Biochemist: The target is an XRE family transcriptional regulator from Flavobacteriaceae, possibly just one domain of it: MQRICIYSKDICWITGKSERYARDILRDIRLLHKKKKHQLITIAEACDYLGLPYDQVCELLNRRT

The starting antibody Fv, numbered sequentially along each chain, is: VH: QVQLQQPGAELVKPGASVKLSCKASGYDLTYIIFNWVKQRPGQGLEWIGNIYTDSGSTNYNEKFKRKATLTVDTSSSTAYMQLSSLTSDDSAVYYCVRSLYYGGIFLYWGQGTLVTVSA VL: DIVMTQAAPSVSVTPGESVSISCRSSKSLDSSNGNTSLYWFLQRPGQSPQLLIYRVSKRASGVPDRFSGSGSGTAFTLRISRVEAEDVGVYYCLQSTQGSATFGAGTKLELK

Co-folded model of the target and the binder:
Amino acid sequence: MQRICIYSKDICWITGKSERYARDILRDIRLLHKKKKHQLITIAEACDYLGLPYDQVCELLNRRT
Amino acid sequence: QVQLQQPGAELVKPGASVKLSCKASGYDLTYIIFNWVKQRPGQGLEWIGNIYTDSGSTNYNEKFKRKATLTVDTSSSTAYMQLSSLTSDDSAVYYCVRSLYYGGIFLYWGQGTLVTVSA
Amino acid sequence: DIVMTQAAPSVSVTPGESVSISCRSSKSLDSSNGNTSLYWFLQRPGQSPQLLIYRVSKRASGVPDRFSGSGSGTAFTLRISRVEAEDVGVYYCLQSTQGSATFGAGTKLELK
Repeated sequence: MQRICIYSKDICWITGKSERYARDILRDIRLLHKKKKHQLITIAEACDYLGLPYDQVCELLNRRT
Repeated sequence: QVQLQQPGAELVKPGASVKLSCKASGYDLTYIIFNWVKQRPGQGLEWIGNIYTDSGSTNYNEKFKRKATLTVDTSSSTAYMQLSSLTSDDSAVYYCVRSLYYGGIFLYWGQGTLVTVSA
Repeated sequence: DIVMTQAAPSVSVTPGESVSISCRSSKSLDSSNGNTSLYWFLQRPGQSPQLLIYRVSKRASGVPDRFSGSGSGTAFTLRISRVEAEDVGVYYCLQSTQGSATFGAGTKLELK
């Protein structure tokens, strides 16, 4: 089973940066895509925003769960 | 949804100063970068400067460094730009623009304030 | 200081055809993290500018796929295919960093 969604803790893990950084990134992504409060943020959207390779990020996140 | 509210128009006399406001509303107001952009009638866009709400740090286009002063009131989520020593060259529409915190993306634009400098 | 140049002040296009708008920077906009801060905006008559393209090639939410951006280094292009009447307006490129931002002079799109 492969995750589709990303959360602040995941961004901290993949970037090595603070929780505040992760929340700011998720806020930027939400604003950029005009997401409503119930809409989730995908790993693909975060990878695109941060300039990260999707497959490597997915492998990393699935190893942690 | 984020919205930026600016007054529609300001009529001012040469030599005076004016303080333009830009009030942000929405569900996420704590870490905002406000940018200000000038557009004279029939002309292009000029970046004036920005201000970071979390630190109060400012950056100015050198052309506007002695013309504009940017401030922010975080308690009311309102950014201000004071324009000093007004001349006819200052007659323009002034937009406030919220950029994303990381990446410098000018995403949300106010409707602009038309400043008219006339005797 | 980075200067942004849009060499064409206007372009005329027949509805349904394609057009390209160019923007050049005086210095390379490539960045070490791969996120080139080059943007395209449309200002329709009587309206505030609206974001079309961010980071060279990414379409903003709600922007039709007939708008596309490309380029790197100092040369960038906005392509509009199947041009429609609602596409009329002035197109601006922007470079933006934490401490500065510079717009091109704009390119007006008109229909023949």

Structural biologist: Every structure and binding effect we discuss is a prediction, not a measurement.

Biochemist: The first round is heavy Leu100Lys, in CDR-H3. The leucine packs against target Asp28, Leu31, Leu32 and Tyr49. Does the swap improve complementarity?

Structural biologist: No, predicted binding worsens, and the variant has no reliable docked position. Lysine probably puts a charge into a largely hydrophobic patch that suits leucine. The starting design remains the baseline.

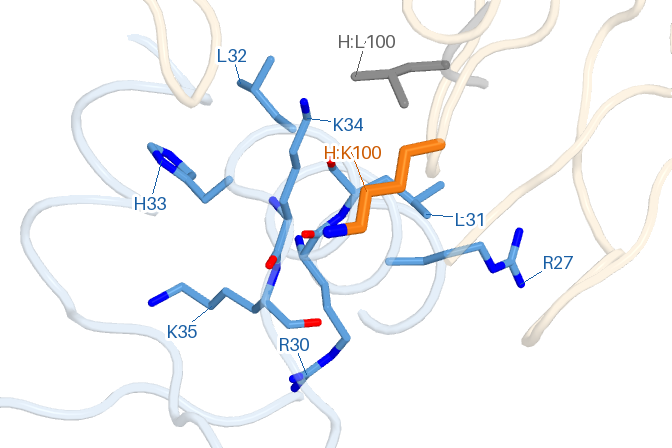
Heavy Leu100Lys laid onto the earlier pose near target Leu31 and Leu32, with the old side chain gray, the new one orange and target residues blue. Throughout, dashed lines are the polar contacts of just the one model drawn; the description keeps to bonds found in a majority of the models.

Biochemist: Next is heavy Asp28Thr + light Gly99Ser. The aspartate grazes target Arg27, and the glycine has no lasting contact. Is binding better, or not?

Structural biologist: Not better; it's predicted to be about the same. Neither new residue holds on to the target, so there seems little to gain or lose. We keep neither.

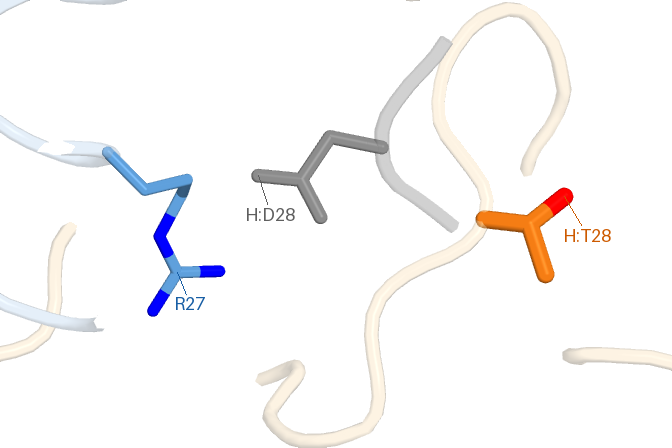
Heavy Asp28Thr with target Arg27.

Biochemist: Suppose the baseline acquires heavy Tyr27Phe, where the CDR-H1 tyrosine just brushes target Leu31. Which way would binding move?

Structural biologist: Probably nowhere; the prediction stays flat. Phenylalanine makes no stable contact, though heavy Thr30 gains a backbone hydrogen bond to target Arg27. The hydroxyl looks dispensable, but the baseline stays.

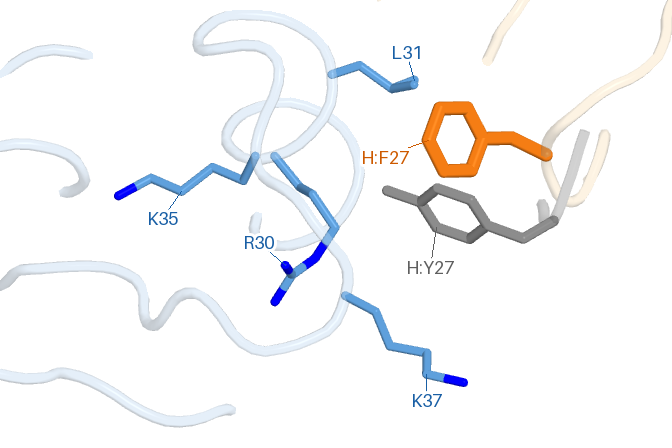
Heavy Tyr27Phe near target Arg30, Leu31 and Lys37.

Biochemist: Does heavy Asp28Pro + light Tyr54Trp improve the fit? The aspartate skims target Arg27, and the framework tyrosine rests on target Leu32.

Structural biologist: Yes, predicted binding improves, and this becomes the baseline. Tryptophan keeps target Leu32 and reaches Asp48 and Tyr49 too, while proline makes no steady contact. Heavy Ile105 also gains packing on target Tyr49, and light Asn35 on target Gly51. The larger ring plausibly covers more surface, but proline could help by stiffening its loop, and I can't separate the two.

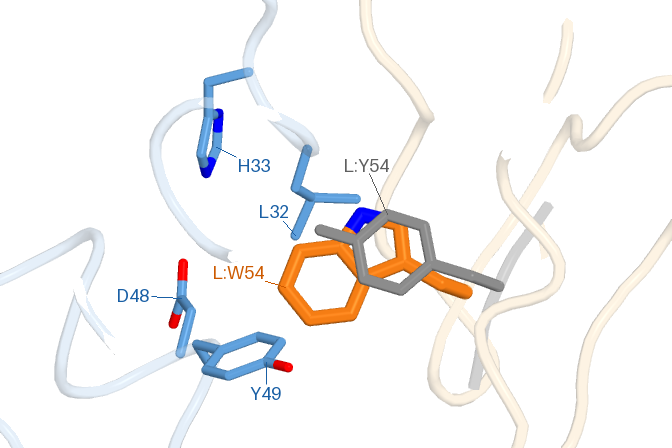
Light Tyr54Trp with target Leu32, Asp48 and Tyr49.

Biochemist: Heavy Tyr101 now lies against target Tyr21 and Ile25, with backbone hydrogen bonds to target Asp28 and Tyr49. Is binding better after heavy Tyr101Lys, or not?

Structural biologist: Better, yes, in the prediction, so we carry it forward. Lysine gives up the ring's packing, keeps the backbone bond to target Asp28, and packs and forms a salt bridge with target Asp24. That charge pairing seems to outweigh having the positive target Arg20 nearby.

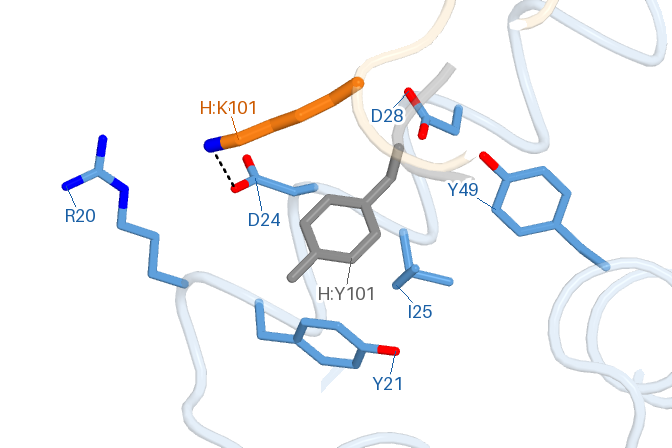
Heavy Tyr101Lys with target Arg20, Tyr21, Asp24 and Asp28.

Biochemist: Heavy Tyr108 packs on target Leu31 and hydrogen-bonds to its backbone. Where would heavy Tyr108Trp take binding?

Structural biologist: Most likely nowhere; the computed result is level. Tryptophan retains the packing but loses the hydrogen bond, while heavy Ile105 picks up target Leu32 and Tyr49. Gains and losses may cancel. Tyrosine stays.

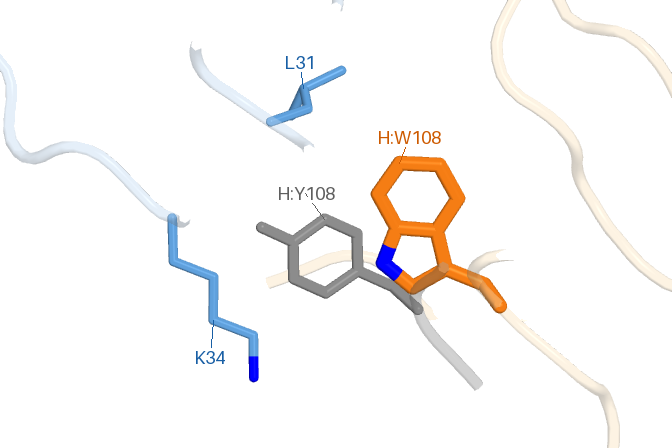
Heavy Tyr108Trp with target Leu31 and Lys34.

Biochemist: Light Lys58, in CDR-L2, packs against target Asp48 and forms a salt bridge with it. Does light Lys58Arg improve complementarity?

Structural biologist: No, predicted binding is essentially unchanged. Arginine makes the same contacts, so either positive side chain appears to serve. The baseline keeps lysine.

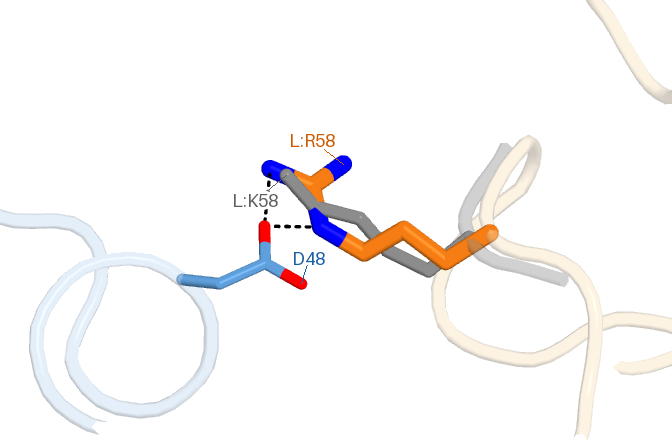
Light Lys58Arg with target Asp48.

Biochemist: What about light Asn35Ser + light Lys58Arg? The CDR-L1 asparagine lightly touches target Tyr49, Leu50 and Gly51, and the lysine pairs with target Asp48. Better, or not?

Structural biologist: Not. It's predicted to be worse, and we drop both. Serine falls out of contact, and arginine keeps the salt bridge without the packing. Since arginine alone is neutral, I suspect serine is too short to reach that edge of the site, though the combination could matter.

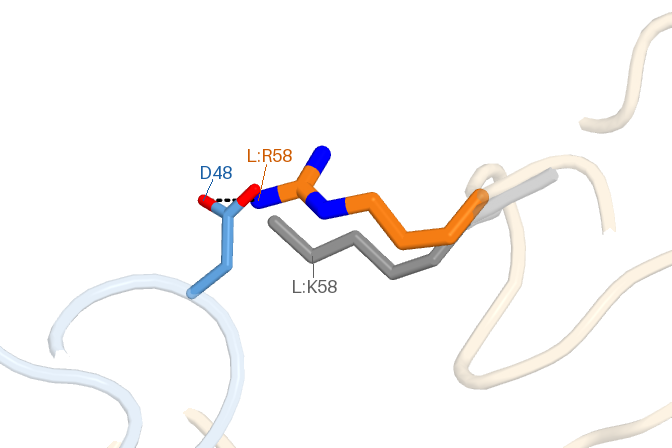
Light Lys58Arg with target Asp48.

Biochemist: Imagine heavy Pro28Leu + heavy Tyr102His. Proline now packs on target Arg27 and Leu31. The tyrosine covers target Tyr21, Asp24 and Ile25, with backbone bonds to target Asp28 and Tyr49. Which direction does binding go?

Structural biologist: Downward, most likely, so the baseline stands. Leucine only grazes target Arg27. Histidine packs on target Tyr21, Ile25 and Tyr49, but loses Asp24 and the backbone bond to Tyr49. Heavy Tyr108 also loses its bond to target Leu31. A smaller, more polar ring may suit this surface less well, but either swap could be responsible.

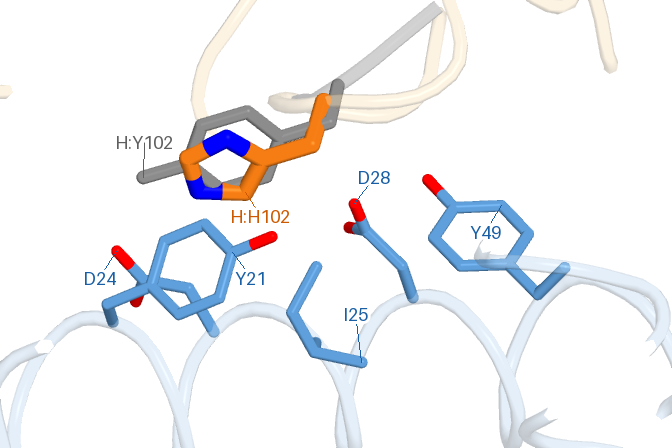
Heavy Tyr102His with target Tyr21, Asp24, Ile25 and Tyr49.

Biochemist: Does heavy Tyr102Arg alone improve on that tyrosine's fit against target Tyr21, Asp24 and Ile25?

Structural biologist: No, modelled binding worsens, and we keep tyrosine. Arginine leaves that patch and loses the backbone bond to target Asp28. It instead packs on target Tyr49 and Leu50, with hydrogen bonds to both. Those contacts apparently don't replace an aromatic ring against target Tyr21 and Ile25.

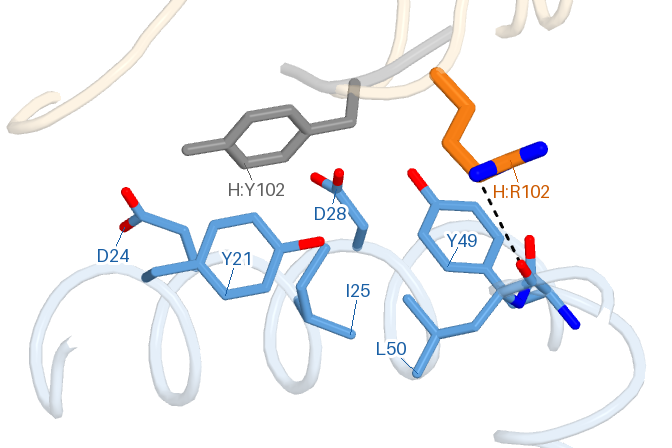
Heavy Tyr102Arg with target Tyr21, Ile25, Tyr49 and Leu50.

Biochemist: Now heavy Tyr27Trp + heavy Leu107Asp. The tyrosine currently contacts target Arg30 and Lys37, and the leucine sits on target Leu31 and Leu32. Is binding better, or not?

Structural biologist: Not. The prediction is far worse, and neither is kept. Tryptophan shifts to target Leu31, while aspartate hardly reaches target Leu32. Heavy Tyr102 and Tyr108 each lose a hydrogen bond involving the backbone. Putting a carboxylate against leucines is a likely cost, although the bulky tryptophan may share the blame.

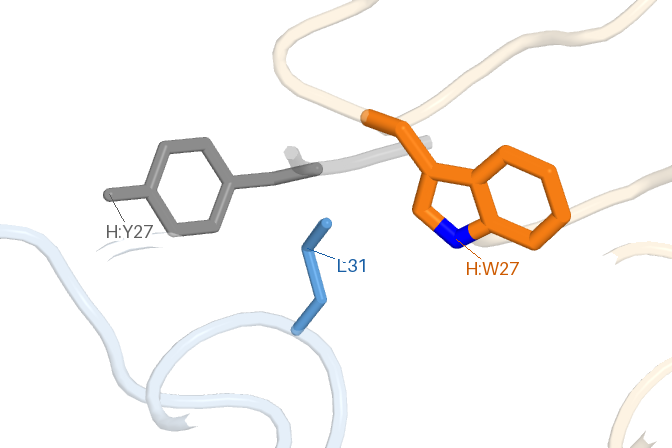
Heavy Tyr27Trp with target Leu31, the old binder laid onto the new pose.

Biochemist: Say the baseline gains heavy Ile32Gly + heavy Tyr102Phe. The isoleucine has no steady target contact, and the tyrosine still covers target Tyr21, Asp24 and Ile25. Which way would binding move?

Structural biologist: Upward, most likely, and this is our new baseline. Phenylalanine preserves that packing and the backbone bond to target Asp28, though not the one to Tyr49. Glycine makes no contact, but its neighbour heavy Tyr31 gains hydrogen bonds to target Asp28 and the backbone of Asp24. Glycine may let CDR-H1 settle differently, or the less polar ring may fit better; neither swap is tried alone.

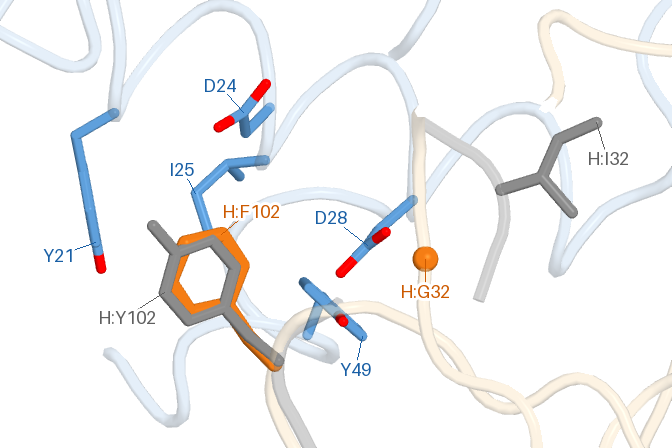
Heavy Tyr102Phe + heavy Ile32Gly with target Tyr21, Asp24, Ile25 and Asp28.

Biochemist: Light Thr36, in CDR-L1, has no consistent contact with the target. Does light Thr36Ser improve the interface?

Structural biologist: No, computed binding is about the same. Serine makes no contact either, so the missing methyl probably matters little. We retain threonine.

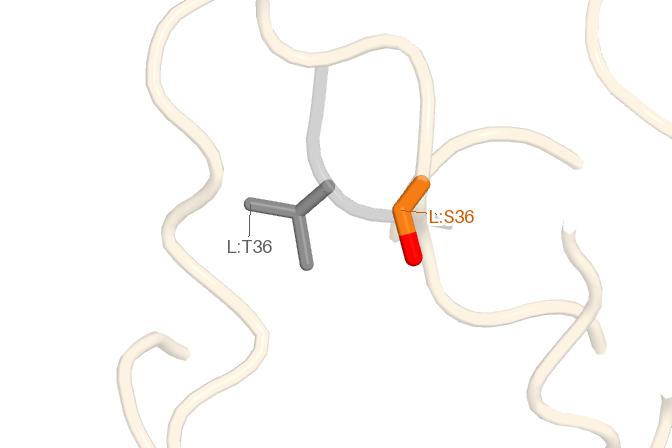
Light Thr36Ser, with the old binder laid onto the new pose and no target residue close enough to draw.

Biochemist: Heavy Gly103, in CDR-H3, also lacks a steady contact. Is binding better after heavy Gly103Ala, or not?

Structural biologist: Better, yes, by prediction, and alanine joins the baseline. It packs on target Tyr49. The added methyl probably fills a small gap beside the ring, and may also restrain the loop.

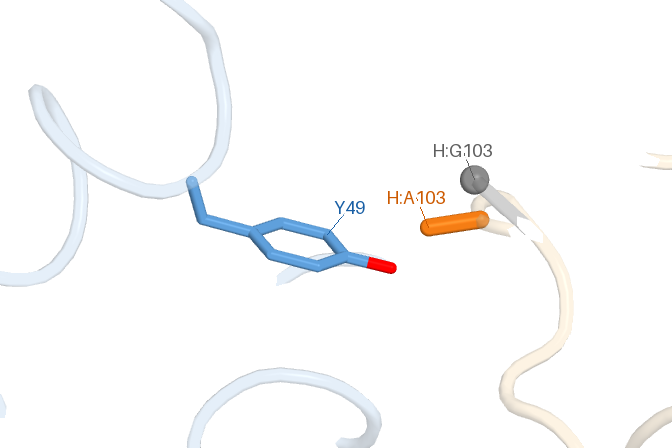
Heavy Gly103Ala with target Tyr49.

Biochemist: Consider heavy Phe102His + light Trp54Leu. Phenylalanine lies on target Tyr21, Asp24 and Ile25, and tryptophan spans target Leu32, Asp48 and Tyr49. Where would binding go?

Structural biologist: Sharply downward, the prediction says, so both are discarded. Histidine keeps the packing and adds a hydrogen bond to target Asp24, but leucine barely reaches target Leu32, and heavy Ile105 loses that residue too. Losing tryptophan's broad face is a plausible cause. Still, histidine at heavy 102 also appears in an earlier losing pair, so I can't clear it.

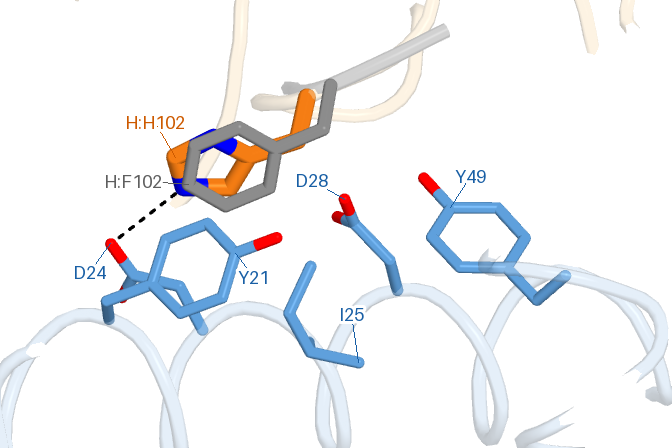
Heavy Phe102His with target Tyr21, Asp24, Ile25 and Asp28.

Biochemist: On this baseline, light Lys58 still packs and pairs with target Asp48. Does light Lys58Arg improve complementarity here?

Structural biologist: No, predicted binding is again about the same, and lysine stays. Arginine preserves both interactions. Light Trp54 loses target Asp48 and Tyr49, and light Asn35 loses a bond to the target Leu50 backbone; the contacts don't explain why that costs so little.

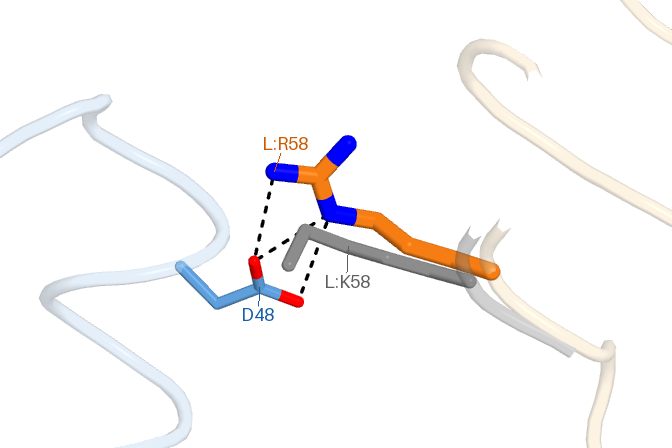
Light Lys58Arg with target Asp48.

Biochemist: Which design comes out best overall?

Structural biologist: The one carrying heavy Asp28Pro + heavy Ile32Gly + heavy Tyr101Lys + heavy Tyr102Phe + heavy Gly103Ala + light Tyr54Trp. It is predicted to bind far better than the start, with a confidently modelled interface.

Its sequence is: VH: QVQLQQPGAELVKPGASVKLSCKASGYPLTYGIFNWVKQRPGQGLEWIGNIYTDSGSTNYNEKFKRKATLTVDTSSSTAYMQLSSLTSDDSAVYYCVRSLKFAGIFLYWGQGTLVTVSA VL: DIVMTQAAPSVSVTPGESVSISCRSSKSLDSSNGNTSLYWFLQRPGQSPQLLIWRVSKRASGVPDRFSGSGSGTAFTLRISRVEAEDVGVYYCLQSTQGSATFGAGTKLELK

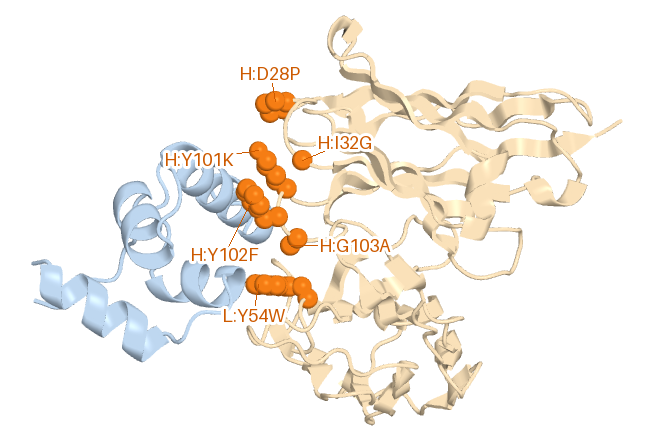
The whole final complex, with the target pale blue, the binder pale orange and side chains that differ from the start as orange spheres.

Biochemist: So what does this target want from a binder?

Structural biologist: The predictions favor hydrophobic cover for target Leu31, Leu32 and Tyr49, supplied by heavy Leu100, Ile105 and Leu107, a small alanine at heavy 103, and a broad ring at light 54. Target Tyr21 and Ile25 appear to suit phenylalanine or tyrosine at heavy 102.

Positive charge is favored where it meets an aspartate: lysine at heavy 101 for target Asp24, and lysine or arginine at light 58 for target Asp48. Heavy Tyr31, heavy Tyr108, light Asn35 and light Arg55 add hydrogen bonds to the target backbone, while the backbone at heavy 101 and 102 bonds to target Asp28.

The predictions argue against lysine at heavy 100 and arginine at heavy 102. Less firmly, because these come from paired swaps, they disfavor aspartate at heavy 107, histidine at heavy 102, and smaller side chains at light 35 and 54.